Interviewer: The target is a homing endonuclease LAGLIDADG domain-containing protein from Streptomyces, possibly a single domain of it.

Target sequence: MYPHYELPSERVIAYTAAMIDGEGSICIQGSHYQVNITQGVVNDGEDLCRWFAEVWGFGYVGCHQGARKNMHWRWAVAQTHQLDHLLTACLPDMRVKKQKAIDALEWIHGRIAEGRRCHWMRRGPVVARPLGSA

Starting binder: QDLYNMFFNMLMKGPTLEELEAFAEYVMAQYEAFKAGKKSELSERDFEDLLELIEEHIEDAEAAQ

Folding the sequences together gives this model.
Amino acid sequence: MYPHYELPSERVIAYTAAMIDGEGSICIQGSHYQVNITQGVVNDGEDLCRWFAEVWGFGYVGCHQGARKNMHWRWAVAQTHQLDHLLTACLPDMRVKKQKAIDALEWIHGRIAEGRRCHWMRRGPVVARPLGSA
Amino acid sequence: QDLYNMFFNMLMKGPTLEELEAFAEYVMAQYEAFKAGKKSELSERDFEDLLELIEEHIEDAEAAQ
């Protein structure tokens, strides 16, 4: 059984879909999909990104250096079940990136069906670090 | 230090299984310190989500061997 997330209002869902289409990305990071919404520091990007995390109840909020060395705030969703919830809810309102969201959801549903166990939760590391962890 | 940004930067470089496992250990140590009272910019949920995400990448790297 995977976690249950509450849906925000229809208005929030539609706004999020539009922001993903316009200011966001559905991309592959390593072996996984990730959804990002970014906004520049000068445009109250922190407030916007924290609002997304608040209304959805998940997602990482942080500041990073963009391609032009300008700082940007980012709301990033990368957890498989969180991506499922987010993209499933937003899909009907998406336009520009709708096919990319469909492709991501197919991959996401495959991962959920596989069911995974994290070996890092075992007592002690899988890979020992030198110097007693350095 | 921003553990999420560190992980995302690692992913851009194409990490090995060993590097992923080492980073998981590092994050787990930070989470244990957090649970023992050390202050962090990450919430408990942030730590748990990050560790699950790293686990998913580790599992993918293991399956690819």

All structures and outcomes here are computed predictions, not measurements.

What happens with Leu11Tyr and Ala22Asp, in the binder's first and second helices?

Designer: The pair ranks worse than the starting design, which remains our reference, the best design so far. Neither binder is placed reliably on the target, so contacts cannot explain the loss.

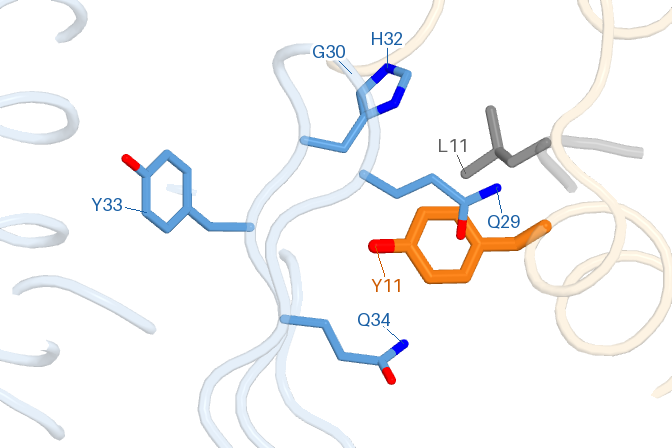
Leu11Tyr, with the old side chain in gray, the new one in orange, and target Gln29, Gly30, His32, Tyr33 and Gln34 in blue. Throughout, dashed lines are the polar contacts of just the one model drawn; some don't hold up in repeat predictions, and the text doesn't count them.

Interviewer: And Glu59Asp, in the third helix?

Designer: It is predicted to be neutral and is not kept. The shorter acid rests against target Arg116 and Cys118, but the reference offers no dependable contacts for comparison.

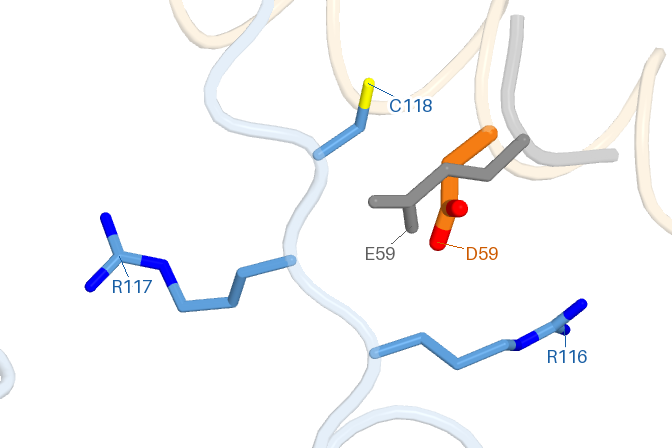
Glu59Asp with target Arg116, Arg117 and Cys118.

Interviewer: What about Glu59Phe, together with Leu42Val in a loop?

Designer: They rank about level with the reference, which stays. With an aromatic ring replacing the acid and a smaller loop residue, the binder's placement is still uncertain.

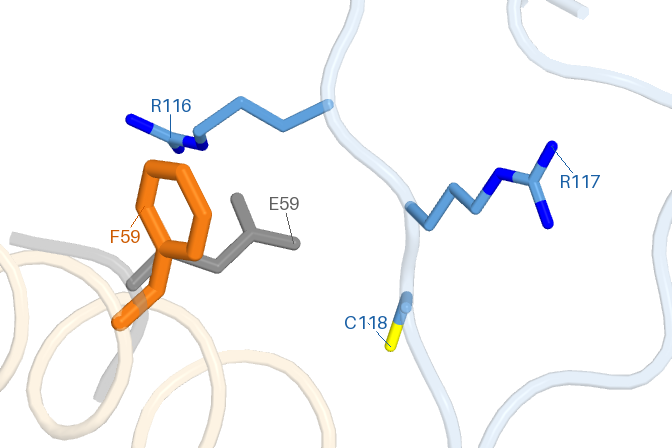
Glu59Phe with target Arg116, Arg117 and Cys118.

Interviewer: How do Asp2Tyr, in the opening loop, and Leu11Asn fare?

Designer: They come out behind in the prediction and are dropped. One removes a charge and the other makes a hydrophobic position polar, but there is no trustworthy interface to show which matters.

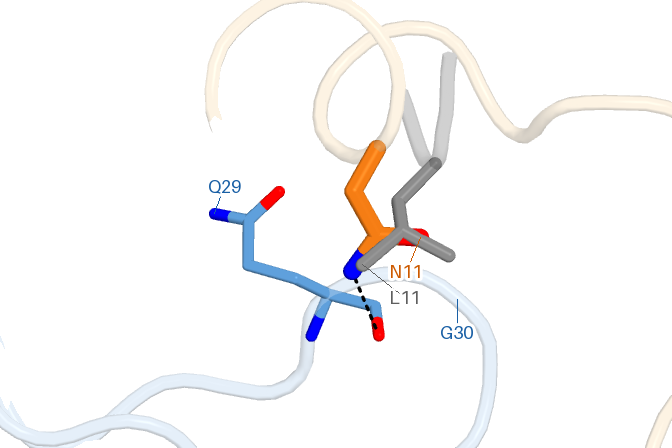
Leu11Asn with target Gln29 and Gly30.

Interviewer: The next step puts Leu53Ile and Glu62Thr into the third helix.

Designer: The ranking is essentially unchanged, so neither carries forward. The binder's Ile53 sits against target Ala78, a reasonable hydrophobic match, while Thr62 finds no consistent partner.

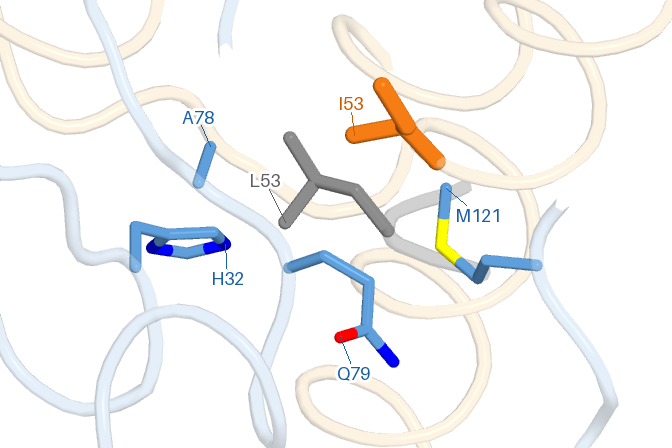
Leu53Ile with target His32, Ala78, Gln79 and Met121.

Interviewer: What about Glu52His and Glu56His, in the same helix?

Designer: Together they are predicted to be deleterious, and both glutamates stay. The variant gives up two negative charges, but neither structure is certain enough to identify a lost contact.

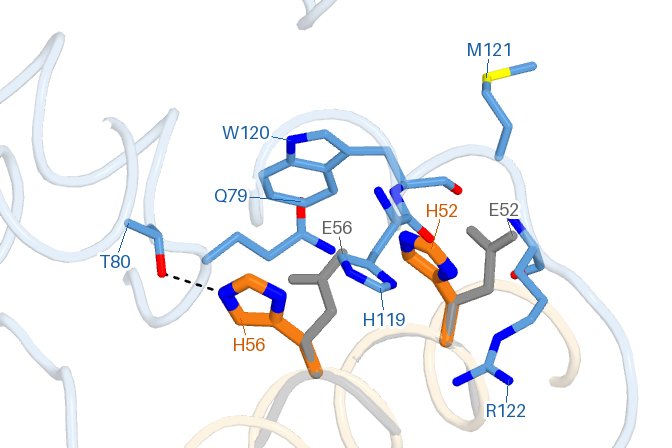
Glu52His and Glu56His with target Gln79, Thr80, Trp120 and Arg122, the old binder overlaid on the new pose.

Interviewer: And Tyr4Glu in the first helix, with Ile58Leu in the third?

Designer: That variant ranks worse and is set aside. Trading a ring for an acid is the larger chemical change, but with the placement unresolved I cannot blame either substitution.

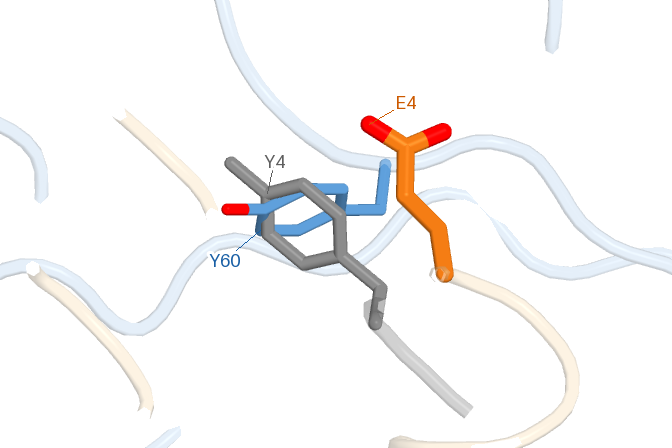
Tyr4Glu with target Tyr60.

Interviewer: What does His57Phe do by itself, in the third helix?

Designer: It falls behind the reference, so histidine stays. Phenylalanine keeps a ring but lacks the hydrogen-bonding nitrogens. Whether that matters is unclear, since neither binder settles into a definite position.

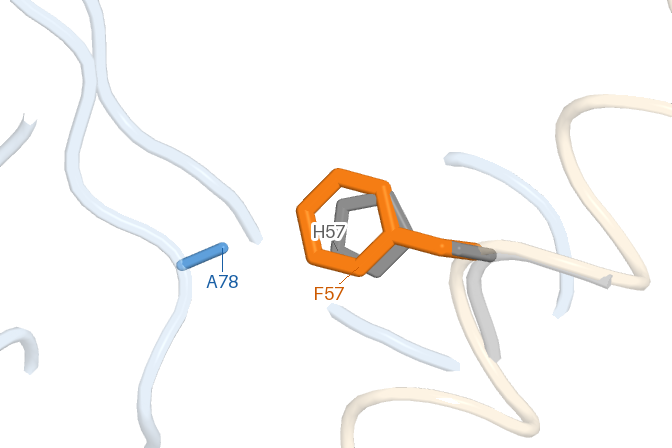
His57Phe with target Ala78, the old binder overlaid on the new pose.

Interviewer: Next come Asn5Gln and Leu11Ala in the first helix, and Glu21Gln in the second.

Designer: This combination ranks better and becomes the reference. The binder now has a defined placement. Its Gln5 lies against target His64 and hydrogen-bonds to both His64 and Arg74. Its Ala11 just grazes target Gln29 and Gly30, and Gln21 makes no lasting contact. Longer reach at position 5 or less bulk at 11 may help, but no variant separates the three.

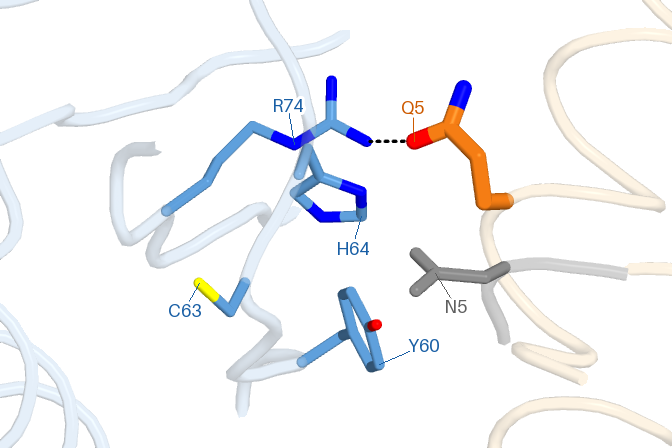
Asn5Gln with target Tyr60, Cys63, His64 and Arg74.

Interviewer: How does Asp46Glu, in the third helix, compare with that?

Designer: It comes out ahead and joins the reference. The aspartate has no regular partner, whereas glutamate, one carbon longer, just reaches target Gly59 and Val61. The binder shifts, bringing its Arg45 against target Phe58. Meanwhile its Met28 and Leu51 leave target Trp120, and its Glu55 leaves target Cys118. The gain may owe more to this repositioning than to the glutamate's light contact.

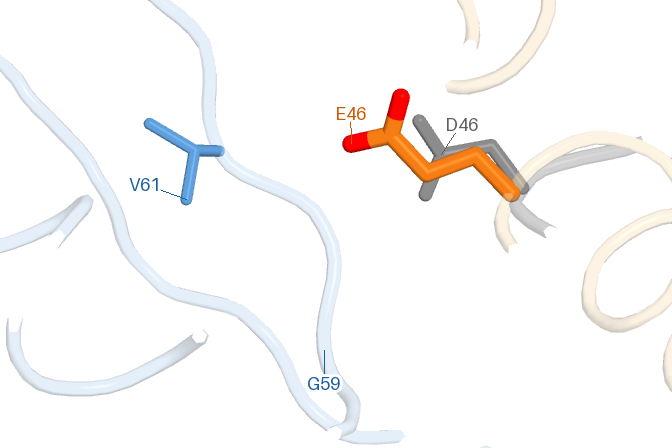
Asp46Glu with target Gly59 and Val61.

Interviewer: What about Ala24Glu in the second helix, plus Glu56Asp and Glu59Asp?

Designer: They rank worse, and none is kept. The binder's Glu56 lies against target Gln79 and Thr80, hydrogen-bonds to the side chain and backbone of Thr80, and forms a salt bridge with Arg111. Asp56 keeps the bridge and one Thr80 bond and adds a backbone hydrogen bond with Arg111, but loses the packing, which may be the cost.

Either acid at 59 only brushes target Arg117. The binder also moves, so that its Glu24 skims target Trp120 and its Tyr31, Glu48 and Leu51 press against that residue.

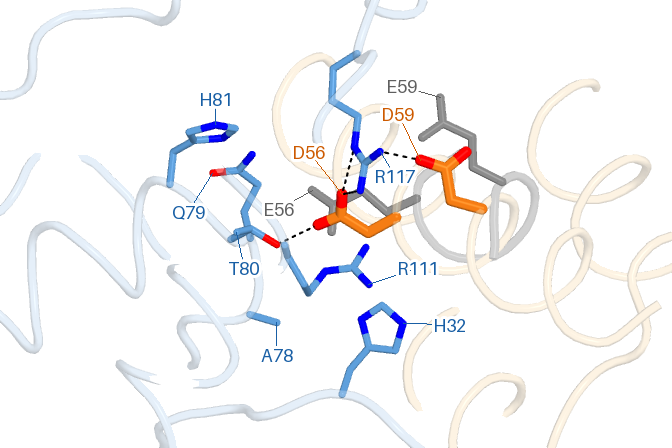
Glu56Asp and Glu59Asp with target Gln79, Thr80, Arg111 and Arg117.

Interviewer: And Glu25Ile with Met28Ile, both in the second helix?

Designer: They come out far behind and are discarded. The binder's Glu25 lightly touches target Pro130 and Ala134, while Ile25 holds no contact. Its Met28 rests on target Leu131, which Ile28 hardly reaches. A shorter, branched side chain may be a poor substitute for flexible methionine, though that change is not isolated. The shifted binder gains a salt bridge from its Glu52 to target Arg122, evidently without making up the loss.

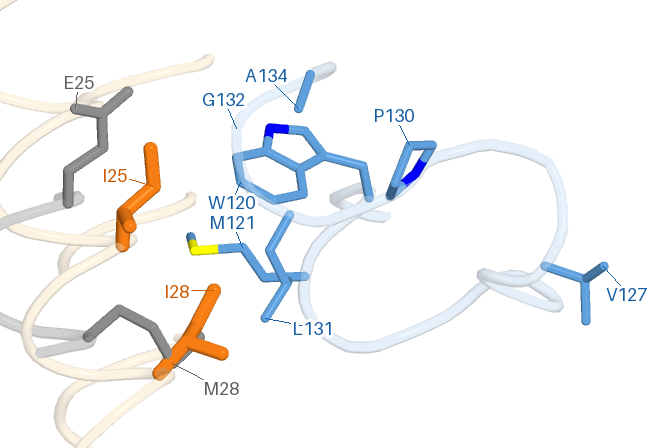
Met28Ile and Glu25Ile with target Pro130, Leu131 and Ala134.

Interviewer: What does Phe8Tyr do in the first helix?

Designer: It is predicted to be strongly deleterious, so the reference stands. The binder's Phe8 nestles against target Tyr60, Arg74 and Ala76, and tyrosine keeps only the first two. The binder moves, its Gln5 loses the hydrogen bond to target Arg74, and its Met28 and Leu51 return to target Trp120. The added hydroxyl may be hard to accommodate in this particular arrangement.

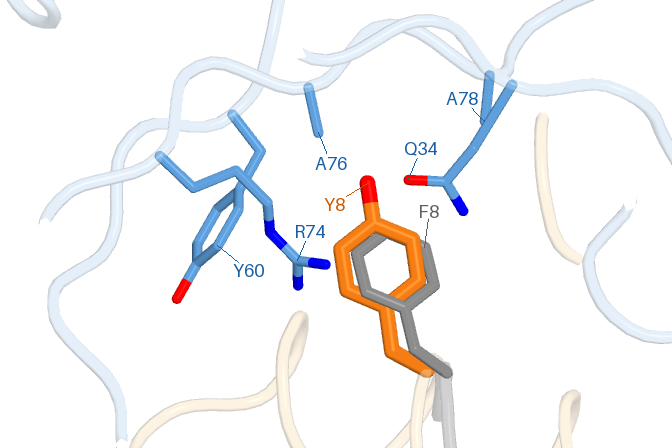
Phe8Tyr with target Tyr60, Arg74 and Ala76.

Interviewer: How does His57Phe fare on the current reference?

Designer: It ranks far worse and is again rejected. The binder's His57 lies against target His32, whereas with phenylalanine the whole binder loses its reliable placement. Two losses in different backgrounds suggest that this spot suits the smaller, polar ring.

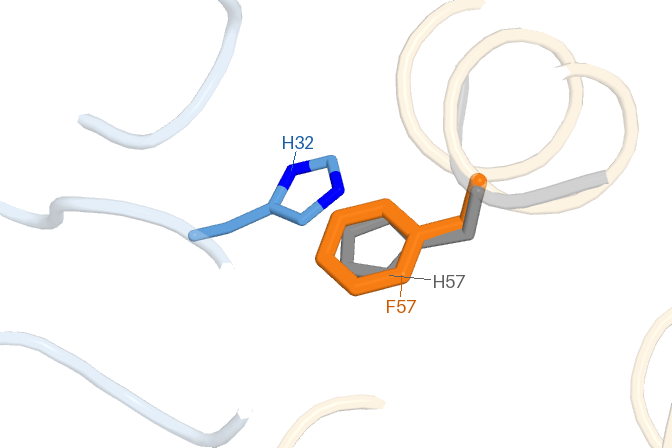
His57Phe with target His32, the variant overlaid on the earlier design's pose.

Interviewer: What about Gln5Ser, with Arg45Glu and Glu46Asp in the third helix?

Designer: That set lands far behind in the prediction, and the reference holds. The binder sits differently altogether. Its Ser5 makes only glancing contacts where Gln5 hydrogen-bonds to target Arg74. The charge reversal at 45 comes with the loss of packing against target Phe58, and Asp46 brushes target Val126 instead of Gly59 and Val61. Undoing the earlier gain at 46 probably contributes, but the shares are unknown.

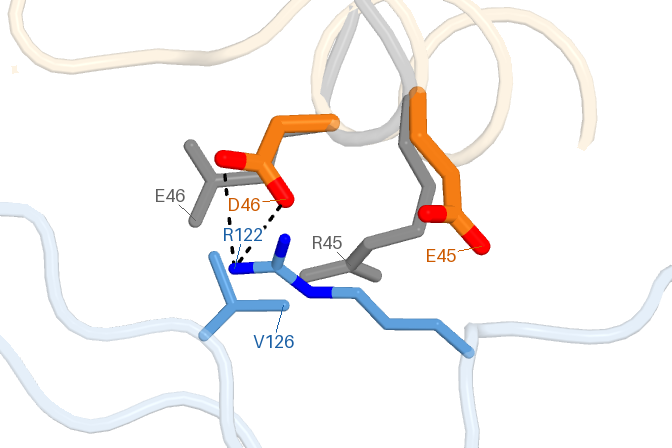
Arg45Glu and Glu46Asp with target Arg122 and Val126, the old binder overlaid on the new pose.

Interviewer: And Met12Tyr, Met28Lys and Asp60Lys, one in each helix?

Designer: These rank much worse and are not carried forward. The binder's Asp60 hydrogen-bonds to target His32 and forms a salt bridge with Arg111. Lys60 merely leans on target Ser31 and His32, and the binder's Glu59 takes over the bridge as the pose shifts. A positive charge near that arginine is plausibly unfavorable. However, Tyr12 also loosens the methionine's contact with target Gln29, and Lys28 loses target Leu131, so there are several candidate causes.

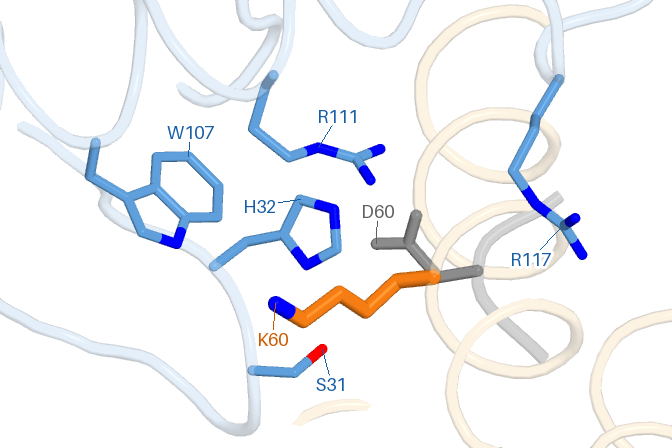
Asp60Lys with target Ser31, His32 and Arg111.

Interviewer: What happens when Phe8Tyr and Leu53Ile are combined?

Designer: The pair ranks far better and becomes the reference. The binder's ring at position 8 leaves target Tyr60, Arg74 and Ala76 for Gln29, while Ile53 keeps leucine's partners, target Ala78 and Gln79. The binder shifts so that its Leu42 and Glu46 meet target Tyr60, and Glu46 hydrogen-bonds to the backbone of target Val61. Its Gln5 loses the bond to target Arg74.

This variant differs from Phe8Tyr alone only by Leu53Ile, so isoleucine makes the difference when Tyr8 is present. Its branching near the backbone may favor a seating that accommodates the tyrosine. Whether it would help this much without Tyr8 is unknown, and its earlier appearance alongside Glu62Thr is neutral.

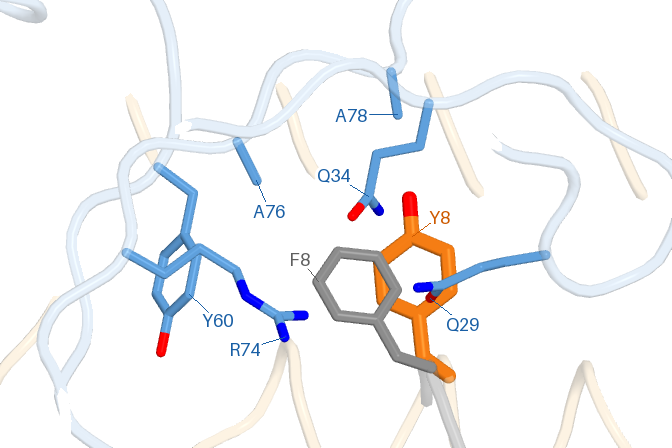
Phe8Tyr with target Gln29, Tyr60, Arg74 and Ala76.

Interviewer: Which design is best overall?

Designer: That one, which ranks far better than the start and has a confidently predicted interface. It carries Asn5Gln, Phe8Tyr, Leu11Ala, Glu21Gln, Asp46Glu and Leu53Ile.

Final binder: QDLYQMFYNMAMKGPTLEELQAFAEYVMAQYEAFKAGKKSELSEREFEDLLEIIEEHIEDAEAAQ

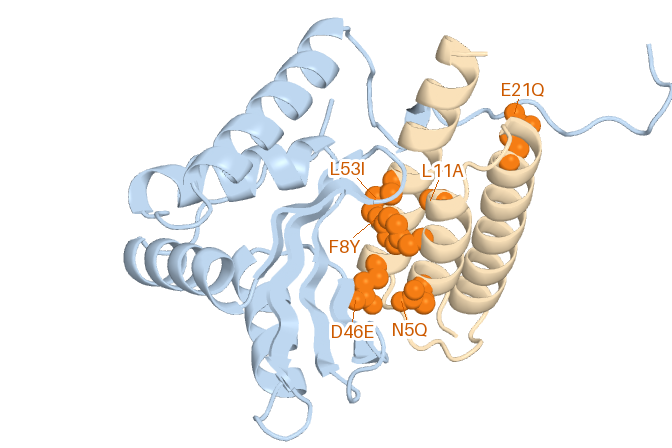
The whole final complex, with the target pale blue, the binder pale orange and side chains that differ from the start as orange spheres.

Interviewer: So what does this target want from a binder?

Designer: The predictions favor an interface carried mainly by the third helix, with well-placed acids. The binder's Glu46 hydrogen-bonds to the backbone of target Val61, Asp49 to target Gln82, and Glu56 to target Gln79 and Thr80. Its Asp60 bonds to target His32 and pairs with Arg111 and Arg116. Among these acids, the favored side chains are Arg45 along target Gly57 to Gly59, a branched hydrophobic Ile53 against target Ala78 and Gln79, and the polar ring of His57 against target His32.

Target Tyr60 is another focus, packed by the binder's Tyr4, Leu42 and Glu46 and hydrogen-bonded by its Asp2. The binder's Tyr8 and Met12 cover target Gln29.

The clearest things to avoid are phenylalanine at 57 and Tyr8 without Ile53, and glutamate is preferred to aspartate at 46. Shortening Glu56, replacing Met28 and reversing the charge at 45 or 60 also look unfavorable, though only from combined substitutions. Extra contact with target Trp120 accompanies no improvement, so the predictions seem to favor how the whole binder sits over simply adding contacts.